A binder at this site has to cover small nonpolar patches while satisfying the polar and charged side chains around them. The target is a DJ-1/PfpI family protein from Erysipelotrichaceae, and the binder is a helical minibinder of 94 residues.

Target sequence: MKAAVLLANGVEEAESVTIVDFLRRAAILCTTFSVDEREITGMQGIRFFADEKLNDSIFDYDMLVVPGGRESIVRFQTDPKVLEILQRFNEEGKWVCAMCSGTRMLEAGDVIQRGRVTGYTGYEEQLKSGVFTDRIVERDGNLITSQGPATAYPFAFALIEAFGQDTTTLKERLMYSFAKGV

Starting binder: SYEAVKVAAYAVAFAIAFGEDADEHIKNAKALLDKEGLELFDEFLKDLKAELDKAREETKGKDLDVIFEALFAVVAKEVGKFHDKYKAAQARNN

Predicted starting complex, target first:
């Protein structure tokens, strides 16, 4: 079982890195795909490399993950290939996951179909195809959504759990319960 | 295709929203449209510019994330309206 994470310039680094870091800690194969060049500059100016430039091997993956961002979401929304990927993952019953402003791509790809979703602050009007909830992480069918950068941890745990893995030991190794006390 | 028209409309709308030169995007979008589609597109451009100006005024002085989300919301709404009208018009002609 393997996860594909979409990246572009202007992506939310904290969300992107947390997702990849946690999936790899769980021994889930996780590949980052950049829609343009492999070198990414995120919203906060952090530079890092995607594993690959976007290519059709993404269709061999079991989970698609769309992190938030600013310019990255514009880039995704105007790319017919990105919309095709969302639609095919959904049509094949694969996991379609997004958080923060990345949840806009679920509306753009027409994959919500009245399902429960959450997203960034104020997104109830932006995600009109669904039933918007204020849960930190929302799961409905093959959709997993979350709210913002601070919810990246519980979002990543939900992705791992979607592959059938227990996250108790991982949460302990991350000192997650201890940190929540602050 | 309906998806190509939608993507072209987004490219136009984001260029206008974020202060980029939209002329080439407009040319490319118009190349996809028949006579009725061009009329809907002209209406879309008019409404889009008016709604973006309103959103810019309403978010004046706010942080970048608030401005971005407001302008993006206008783009999504206006492109959605255009695309729905375009699809309905094409269905009637078939």
């Amino acid at each position: 079982m393997k996860a594909a994470v979409l990246l572009a310039n202007g992506v939310e680094e904290a969300e992107s890195v947390t997702i990849v870091d946690f999936l790899r800690r769980a021994a889930i194969l996780c590949t980052t795909f950049s829609v343009d060049e492999r070198e990414i500059t995120g919203m906060q100016g952090i530079r890092f490399f995607a594993d690959e430039k976007l290519n059709d091997s993404i269709f061999d993956y079991d989970m698609l993950v769309v992190p938030g961002g600013r310019e990255s979401i514009v880039r995704f929304q105007t790319d017919p290939k990105v919309l095709e990927i969302l639609q095919r993952f959904n049509e094949e019953g694969k996991w379609v996951c997004a958080m923060c402003s990345g949840t806009r791509m679920l509306e753009a790809g027409d994959v919500i179909q009245r399902g429960r979703v959450t997203g960034y602050t104020g997104y109830e009007e932006q995600l009109k195809s669904g039933v918007f909830t204020d849960r930190i992480v929302e799961r409905d069918g093959n959709l997993i959504t979350s709210q913002g950068p601070a919810t990246a941890y519980p979002f990543a745990f939900a992705l791992i759990e979607a592959f059938g893995q227990d996250t108790t030991t991982l949460k302990e190794r991350l000192m997650y319960s201890f940190a929540k006390g602050v | 295709s309906y998806e190509a028209v939608k993507v072209a409309a987004y490219a136009v709308a984001f260029a206008i929203a974020f202060g980029e030169d939209a002329d080439e995007h407009i040319k490319n979008a118009k190349a996809l449209l028949d006579k009725e589609g061009l009329e809907l597109f002209d209406e879309f451009l008019k409404d889009l510019k008016a709604e973006l100006d309103k959103a810019r005024e309403e978010t004046k002085g706010k942080d970048l994330d608030v401005i971005f989300e407001a302008l993006f919301a206008v783009v999504a709404k206006e492109v959605g309206k255009f695309h729905d009208k375009y699809k309905a018009a094409q269905a009637r002609n078939n």

All structures and binding outcomes here come from computation, and none has been measured. Each variant is made from, and compared with, the best binder so far, called the working design.

## Variant 1: S1G

Binder Ser1 lies in a terminal loop, with no lasting target contact. Does changing it to glycine matter?

Result: Predicted binding is stronger, and S1G is kept. Gly1 also has no lasting partner, so the contacts do not explain the gain.

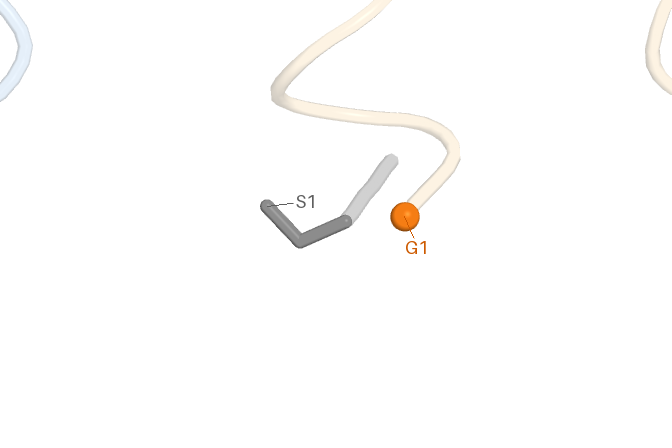
S1G, with the old side chain gray and the new one orange; target residues, blue in other close-ups, are too distant to appear. Throughout, dashed lines are the polar contacts of just the one model drawn; the text goes by what most predictions agree on, which may be fewer bonds.

## Variant 2: F72Q

Binder Phe72, on helix 4, rests against target Ile73, Val74, Gln77 and Arg104. What happens with glutamine here?

Result: The variant is predicted to bind more weakly. Gln72 hydrogen-bonds to target Gln77 and still meets Arg104, but loses Ile73 and Val74. An amide is probably a poor cover for those nonpolar side chains.

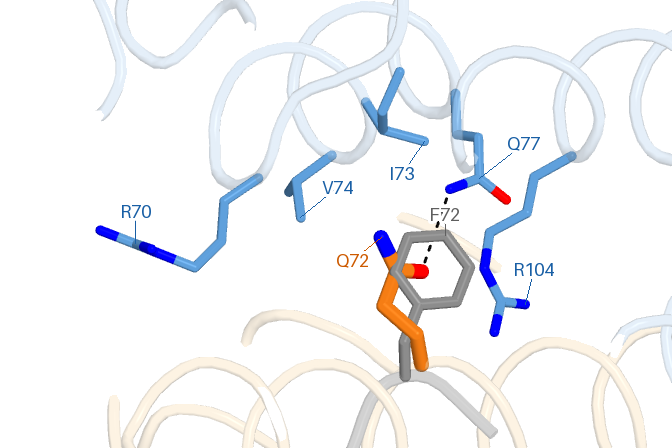
F72Q beside target Ile73, Val74, Gln77 and Arg104.

## Variant 3: E69F

On helix 4, binder Glu69 forms a salt bridge with target Arg104, touches Tyr120 and Tyr123, and hydrogen-bonds to the latter. How does phenylalanine fare?

Result: Predicted binding is much weaker, and the binder cannot be placed reliably. The likely cause is that a bulky, nonpolar ring can supply neither the salt bridge nor the hydrogen bond.

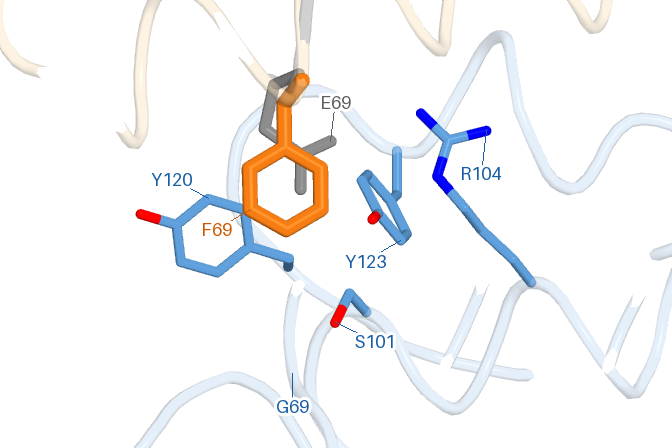
E69F laid onto the earlier design's pose, near target Arg104, Tyr120 and Tyr123.

## Variant 4: F72E

Binder Phe72 still covers target Ile73, Val74, Gln77 and Arg104. What does a negatively charged glutamate do in its place?

Result: Computed binding is far weaker, with no dependable bound arrangement. Glutamate could in principle pair with target Arg104, but burying its charge beside Ile73 and Val74 probably costs more than that would return.

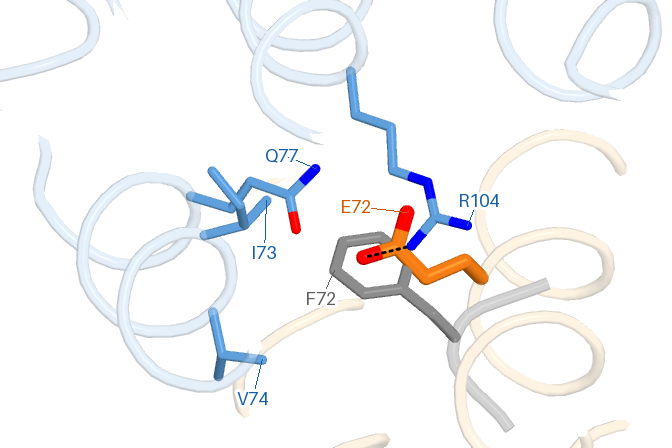
F72E with target Ile73, Val74, Gln77 and Arg104.

## Variant 5: A11I

Binder Ala11, on helix 1, only grazes target Thr78. What follows from the larger isoleucine?

Result: Stronger binding is predicted, and A11I joins the working design. Ile11 reaches target Thr78, Pro80 and Leu83, while binder Tyr10 gains contact with target Glu107. The branched hydrocarbon seems to fill a largely nonpolar space that alanine leaves open.

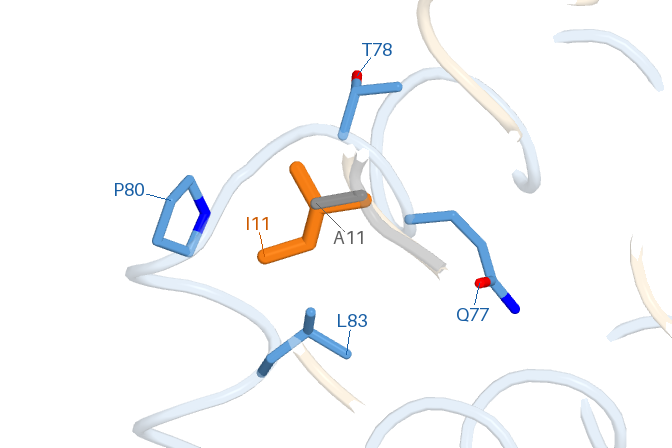
A11I, with the old binder laid onto the new pose, near target Thr78, Pro80 and Leu83.

## Variant 6: F14Q

Binder Phe14, also on helix 1, lies against target Val74 and Gln77. How does glutamine compare?

Result: Predicted binding is much weaker. Gln14 touches and hydrogen-bonds to target Gln77 but gives up Val74, suggesting that a polar bond alone cannot replace that nonpolar contact.

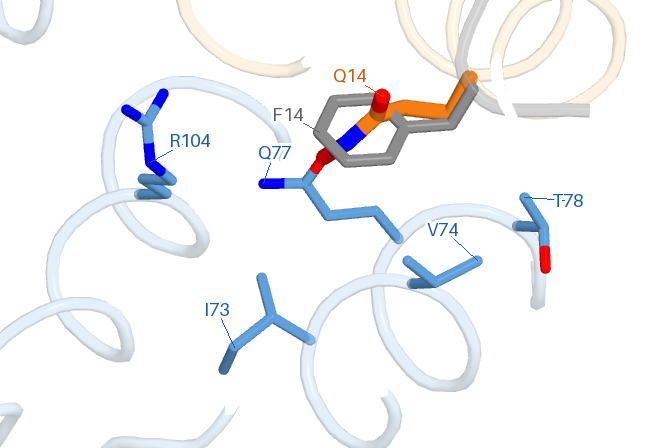
F14Q beside target Val74, Gln77 and Thr78.

## Variant 7: Y2E and H25F

Binder Tyr2, on helix 1, contacts target Gln87 and Asp110, while binder His25, on helix 2, meets target Pro80. What if they become glutamate and phenylalanine, respectively?

Result: Predicted binding is about the same, and neither substitution is kept. Glu2 has no lasting target contact, whereas Phe25 touches target Thr78 and Pro80. Binder Glu3 loses its backbone hydrogen bond to target Asp110, and their negative charges lie close together. Gains and losses may cancel, or both may be small.

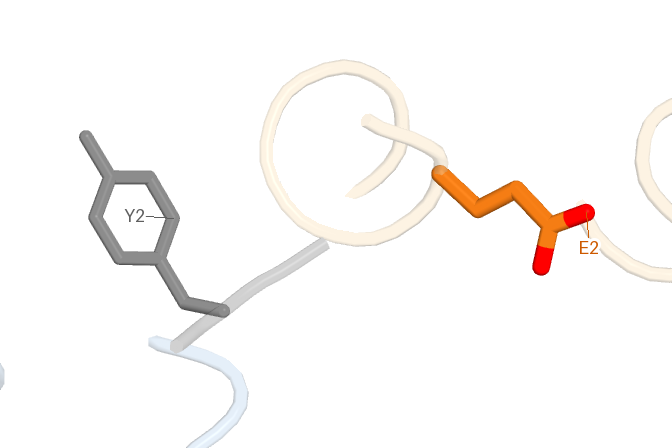
Y2E, with the old binder laid onto the new pose and no target residue near enough to draw.

## Variant 8: A15I

Binder Ala15, on helix 1, makes only glancing contact with target Thr78. What does isoleucine do here?

Result: The variant's predicted binding is far weaker. Ile15 finds no stable partner, and although binder Phe14 gains target Thr78, binder Tyr2 and Glu3 lose their contacts with target Asp110. The added bulk may shift how helix 1 sits.

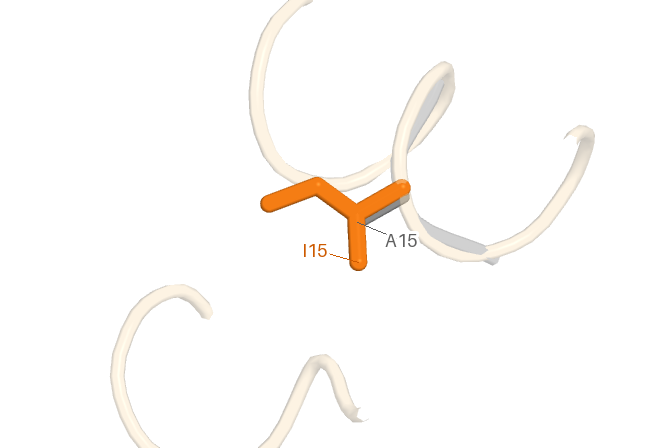
A15I, with the old binder laid onto the new pose and no target residue within drawing range.

## Variant 9: Y10E

Binder Tyr10, on helix 1, leans on target Glu107 and Ala108. What is the effect of glutamate?

Result: Much weaker binding is predicted, and no trustworthy pose emerges. The substitution removes a broad aromatic surface and probably brings a repelling charge toward target Glu107.

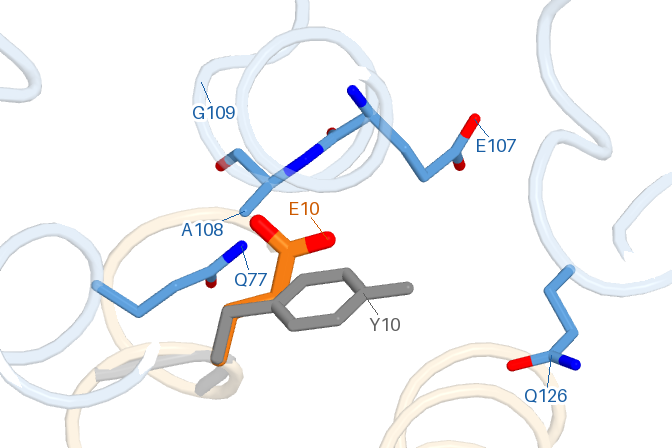
Y10E laid onto the earlier design's pose, near target Gln77, Glu107 and Ala108.

## Variant 10: E3S and F14T

On helix 1, binder Glu3 touches target Asp110 and makes a backbone hydrogen bond to it, while binder Phe14 covers target Val74 and Gln77. How do serine at 3 and threonine at 14 fare together?

Result: Predicted binding is much stronger, and both are carried forward. Ser3 hydrogen-bonds to target Gln87 and Asp110. Thr14 fits against target Val74, Gln77 and Thr78 and hydrogen-bonds to Gln77. Binder Lys6, Val7 and Tyr10 gain contacts with target Glu107, Leu83 and Gln77, respectively, although binder Tyr2 loses its partners.

Serine plausibly relieves repulsion between two acids. Threonine, with both a methyl and a hydroxyl, adds a hydrogen bond while keeping the nonpolar contact that glutamine loses. Because the substitutions arrive together, neither can be given the credit.

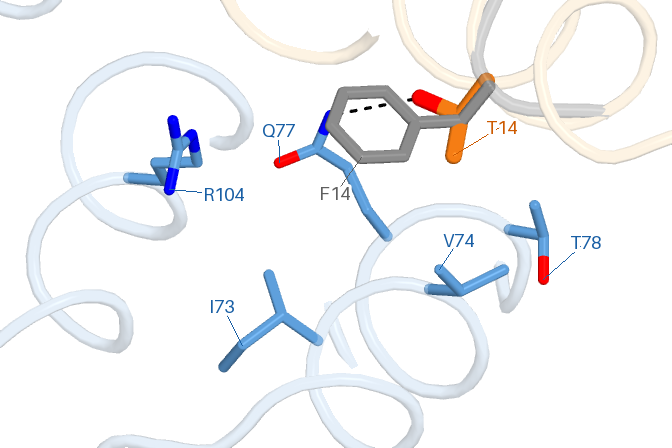
F14T among target Val74, Gln77 and Thr78.

## Variant 11: K6R and T14I

Binder Lys6, on helix 1, forms salt bridges with target Glu107 and Asp110 and hydrogen-bonds to Ser129. Binder Thr14 touches target Val74 and Thr78 and hydrogen-bonds to Gln77. What happens with arginine at 6 and isoleucine at 14?

Result: Computed binding is far weaker. Arg6 keeps the salt bridges but bonds to the backbone of target Glu107 instead of Ser129. Ile14 retains the packing without the hydrogen bond, and binder Ser3 trades its side-chain hydrogen bonds for a backbone one. The disturbed polar network may be responsible, through either substitution or both.

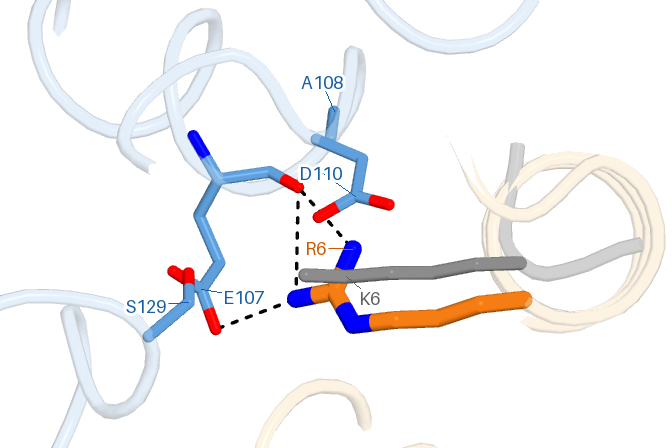
K6R with target Glu107, Ala108, Asp110 and Ser129.

## Variant 12: S3R and F18Y

Binder Ser3 hydrogen-bonds to target Gln87 and Asp110, and binder Phe18, farther along helix 1, sits on target Val74. What do arginine at 3 and tyrosine at 18 bring?

Result: Weaker binding is predicted. Arg3 touches target Gln87 and Asp110 and forms a salt bridge with Glu91, while Tyr18 stays on target Val74. Binder Lys6, Tyr10 and Phe72 each lose some packing, which suggests a poorer overall fit. This pair alone cannot show which substitution causes it.

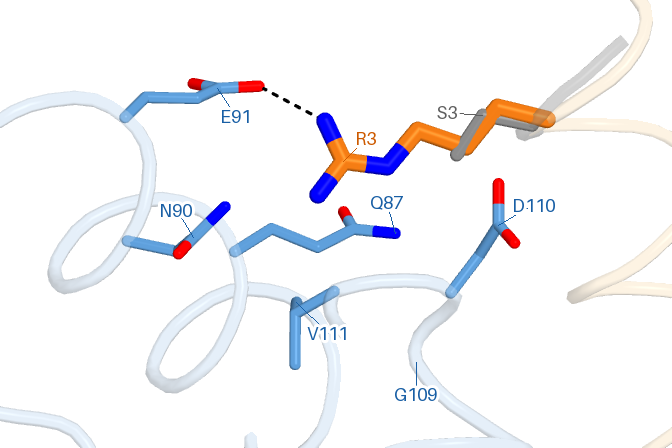
S3R near target Gln87, Glu91 and Asp110.

## Variant 13: S3R

Binder Ser3, the partner of target Gln87 and Asp110, again becomes arginine. What happens with binder Phe18 left in place?

Result: Predicted binding is essentially unchanged, and Ser3 stays. Salt bridges from Arg3 to target Glu91 and Asp110 may compensate for serine's hydrogen bonds. This points to F18Y as the likely liability in the previous variant, perhaps because its hydroxyl is poorly accommodated.

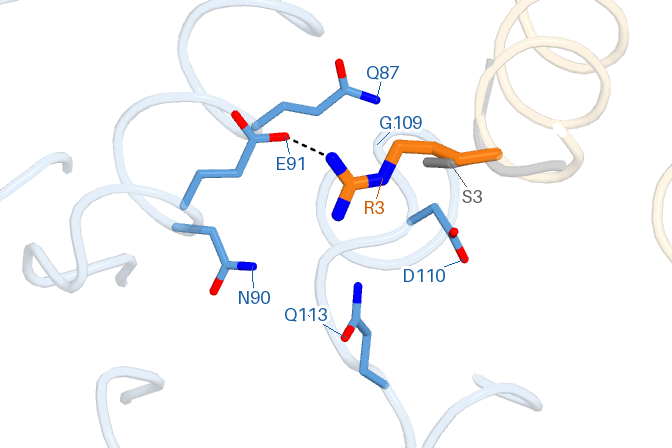
S3R with target Gln87, Glu91, Asp110 and Gln113.

## Variant 14: H25M and F72V

Binder His25 now only brushes target Thr78 and Pro80, while binder Phe72 covers target Ile73, Val74 and Arg104. How do methionine at 25 and valine at 72 compare?

Result: The pair makes predicted binding weaker. Met25 scarcely reaches target Thr78. Val72 touches target Arg104 and makes a backbone hydrogen bond to it, but loses Ile73 and Val74. Binder Ser3 also loses its side-chain hydrogen bonds. Valine may be too short for this patch, though its effect is not isolated.

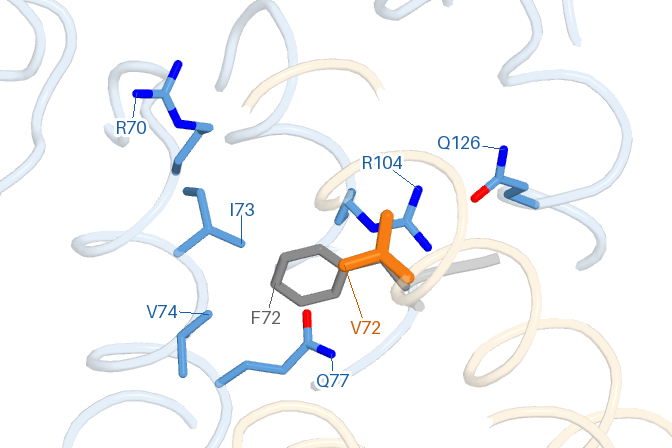
F72V beside target Ile73, Val74 and Arg104.

## Variant 15: F18L

Binder Phe18 rests on target Val74. What changes with leucine, which is nonpolar but has no ring?

Result: Predicted binding is much weaker, although Leu18 still touches target Val74. Binder Glu69 gains a hydrogen bond to target Gln126, but binder Ser3, Lys6 and Val7 each lose some packing. The local contact does not explain the drop; the ring's shape may help position helix 1.

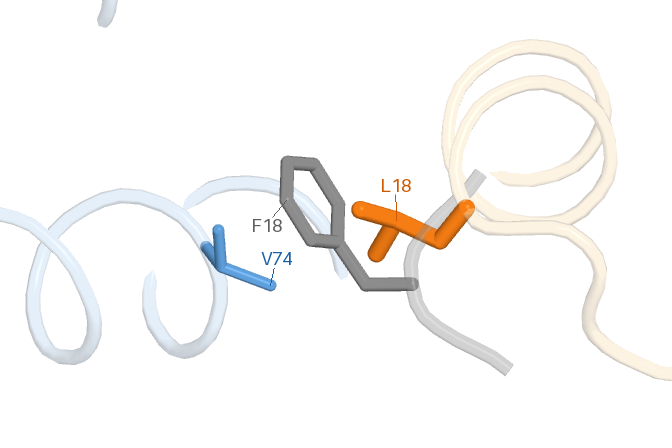
F18L next to target Val74.

## Variant 16: K6N and D65Q

Binder Lys6 pairs with target Glu107 and Asp110 and hydrogen-bonds to Ser129. Binder Asp65, on helix 4, forms a salt bridge with target Arg70. What if both become neutral amides?

Result: Modelled binding is weaker. Asn6 hardly reaches the target's acids, Gln65 holds target Arg70 by a hydrogen bond, and binder Phe68 loses target Glu71. Lost charge pairing is the likely cause, with each substitution's share unknown.

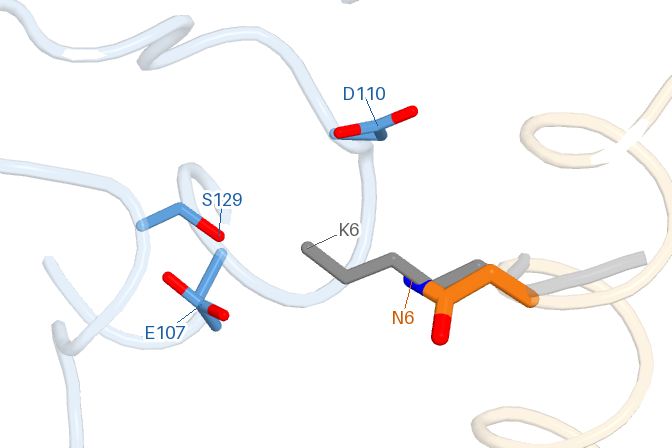
K6N near target Glu107, Asp110 and Ser129.

## What this target wants

The best design overall is variant 10, which carries S1G, E3S, A11I and F14T and is predicted to bind much more strongly than the starting binder.

Final binder: GYSAVKVAAYIVATAIAFGEDADEHIKNAKALLDKEGLELFDEFLKDLKAELDKAREETKGKDLDVIFEALFAVVAKEVGKFHDKYKAAQARNN

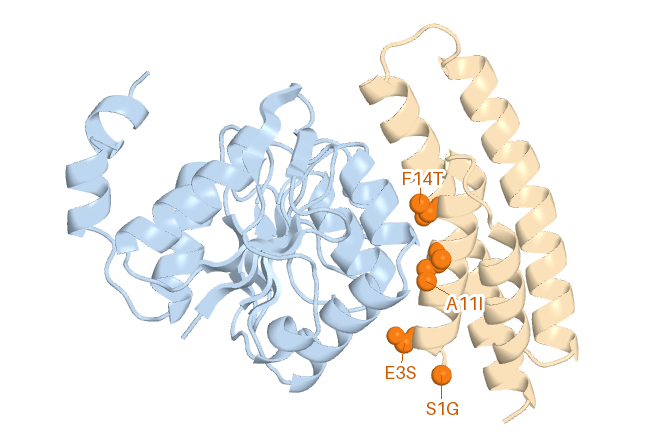
The final complex, with the target pale blue, the binder pale orange and the side chains that differ from the start as orange spheres.

The predictions favor an interface carried by binder helices 1 and 4, with nonpolar packing flanked by complementary charges. On helix 4, they favor a large nonpolar ring at 72 over target Ile73 and Val74, and an acid at 69 facing target Arg104 and Tyr123. An acid at 65 for target Arg70 and, on helix 1, a lysine at 6 for target Glu107 and Asp110 also look useful, though that evidence comes only from paired substitutions.

Elsewhere on helix 1, they favor tyrosine at 10, isoleucine at 11 against target Pro80 and Leu83, and phenylalanine at 18. Threonine at 14, which both packs and hydrogen-bonds, is favored together with serine at 3, where arginine is also tolerated.

The predictions argue against acids at binder positions 10 and 72, a nonpolar ring at 69, extra bulk at 15, even conservative replacements at 18, and any new hydrogen bond that comes at the cost of covering target Val74.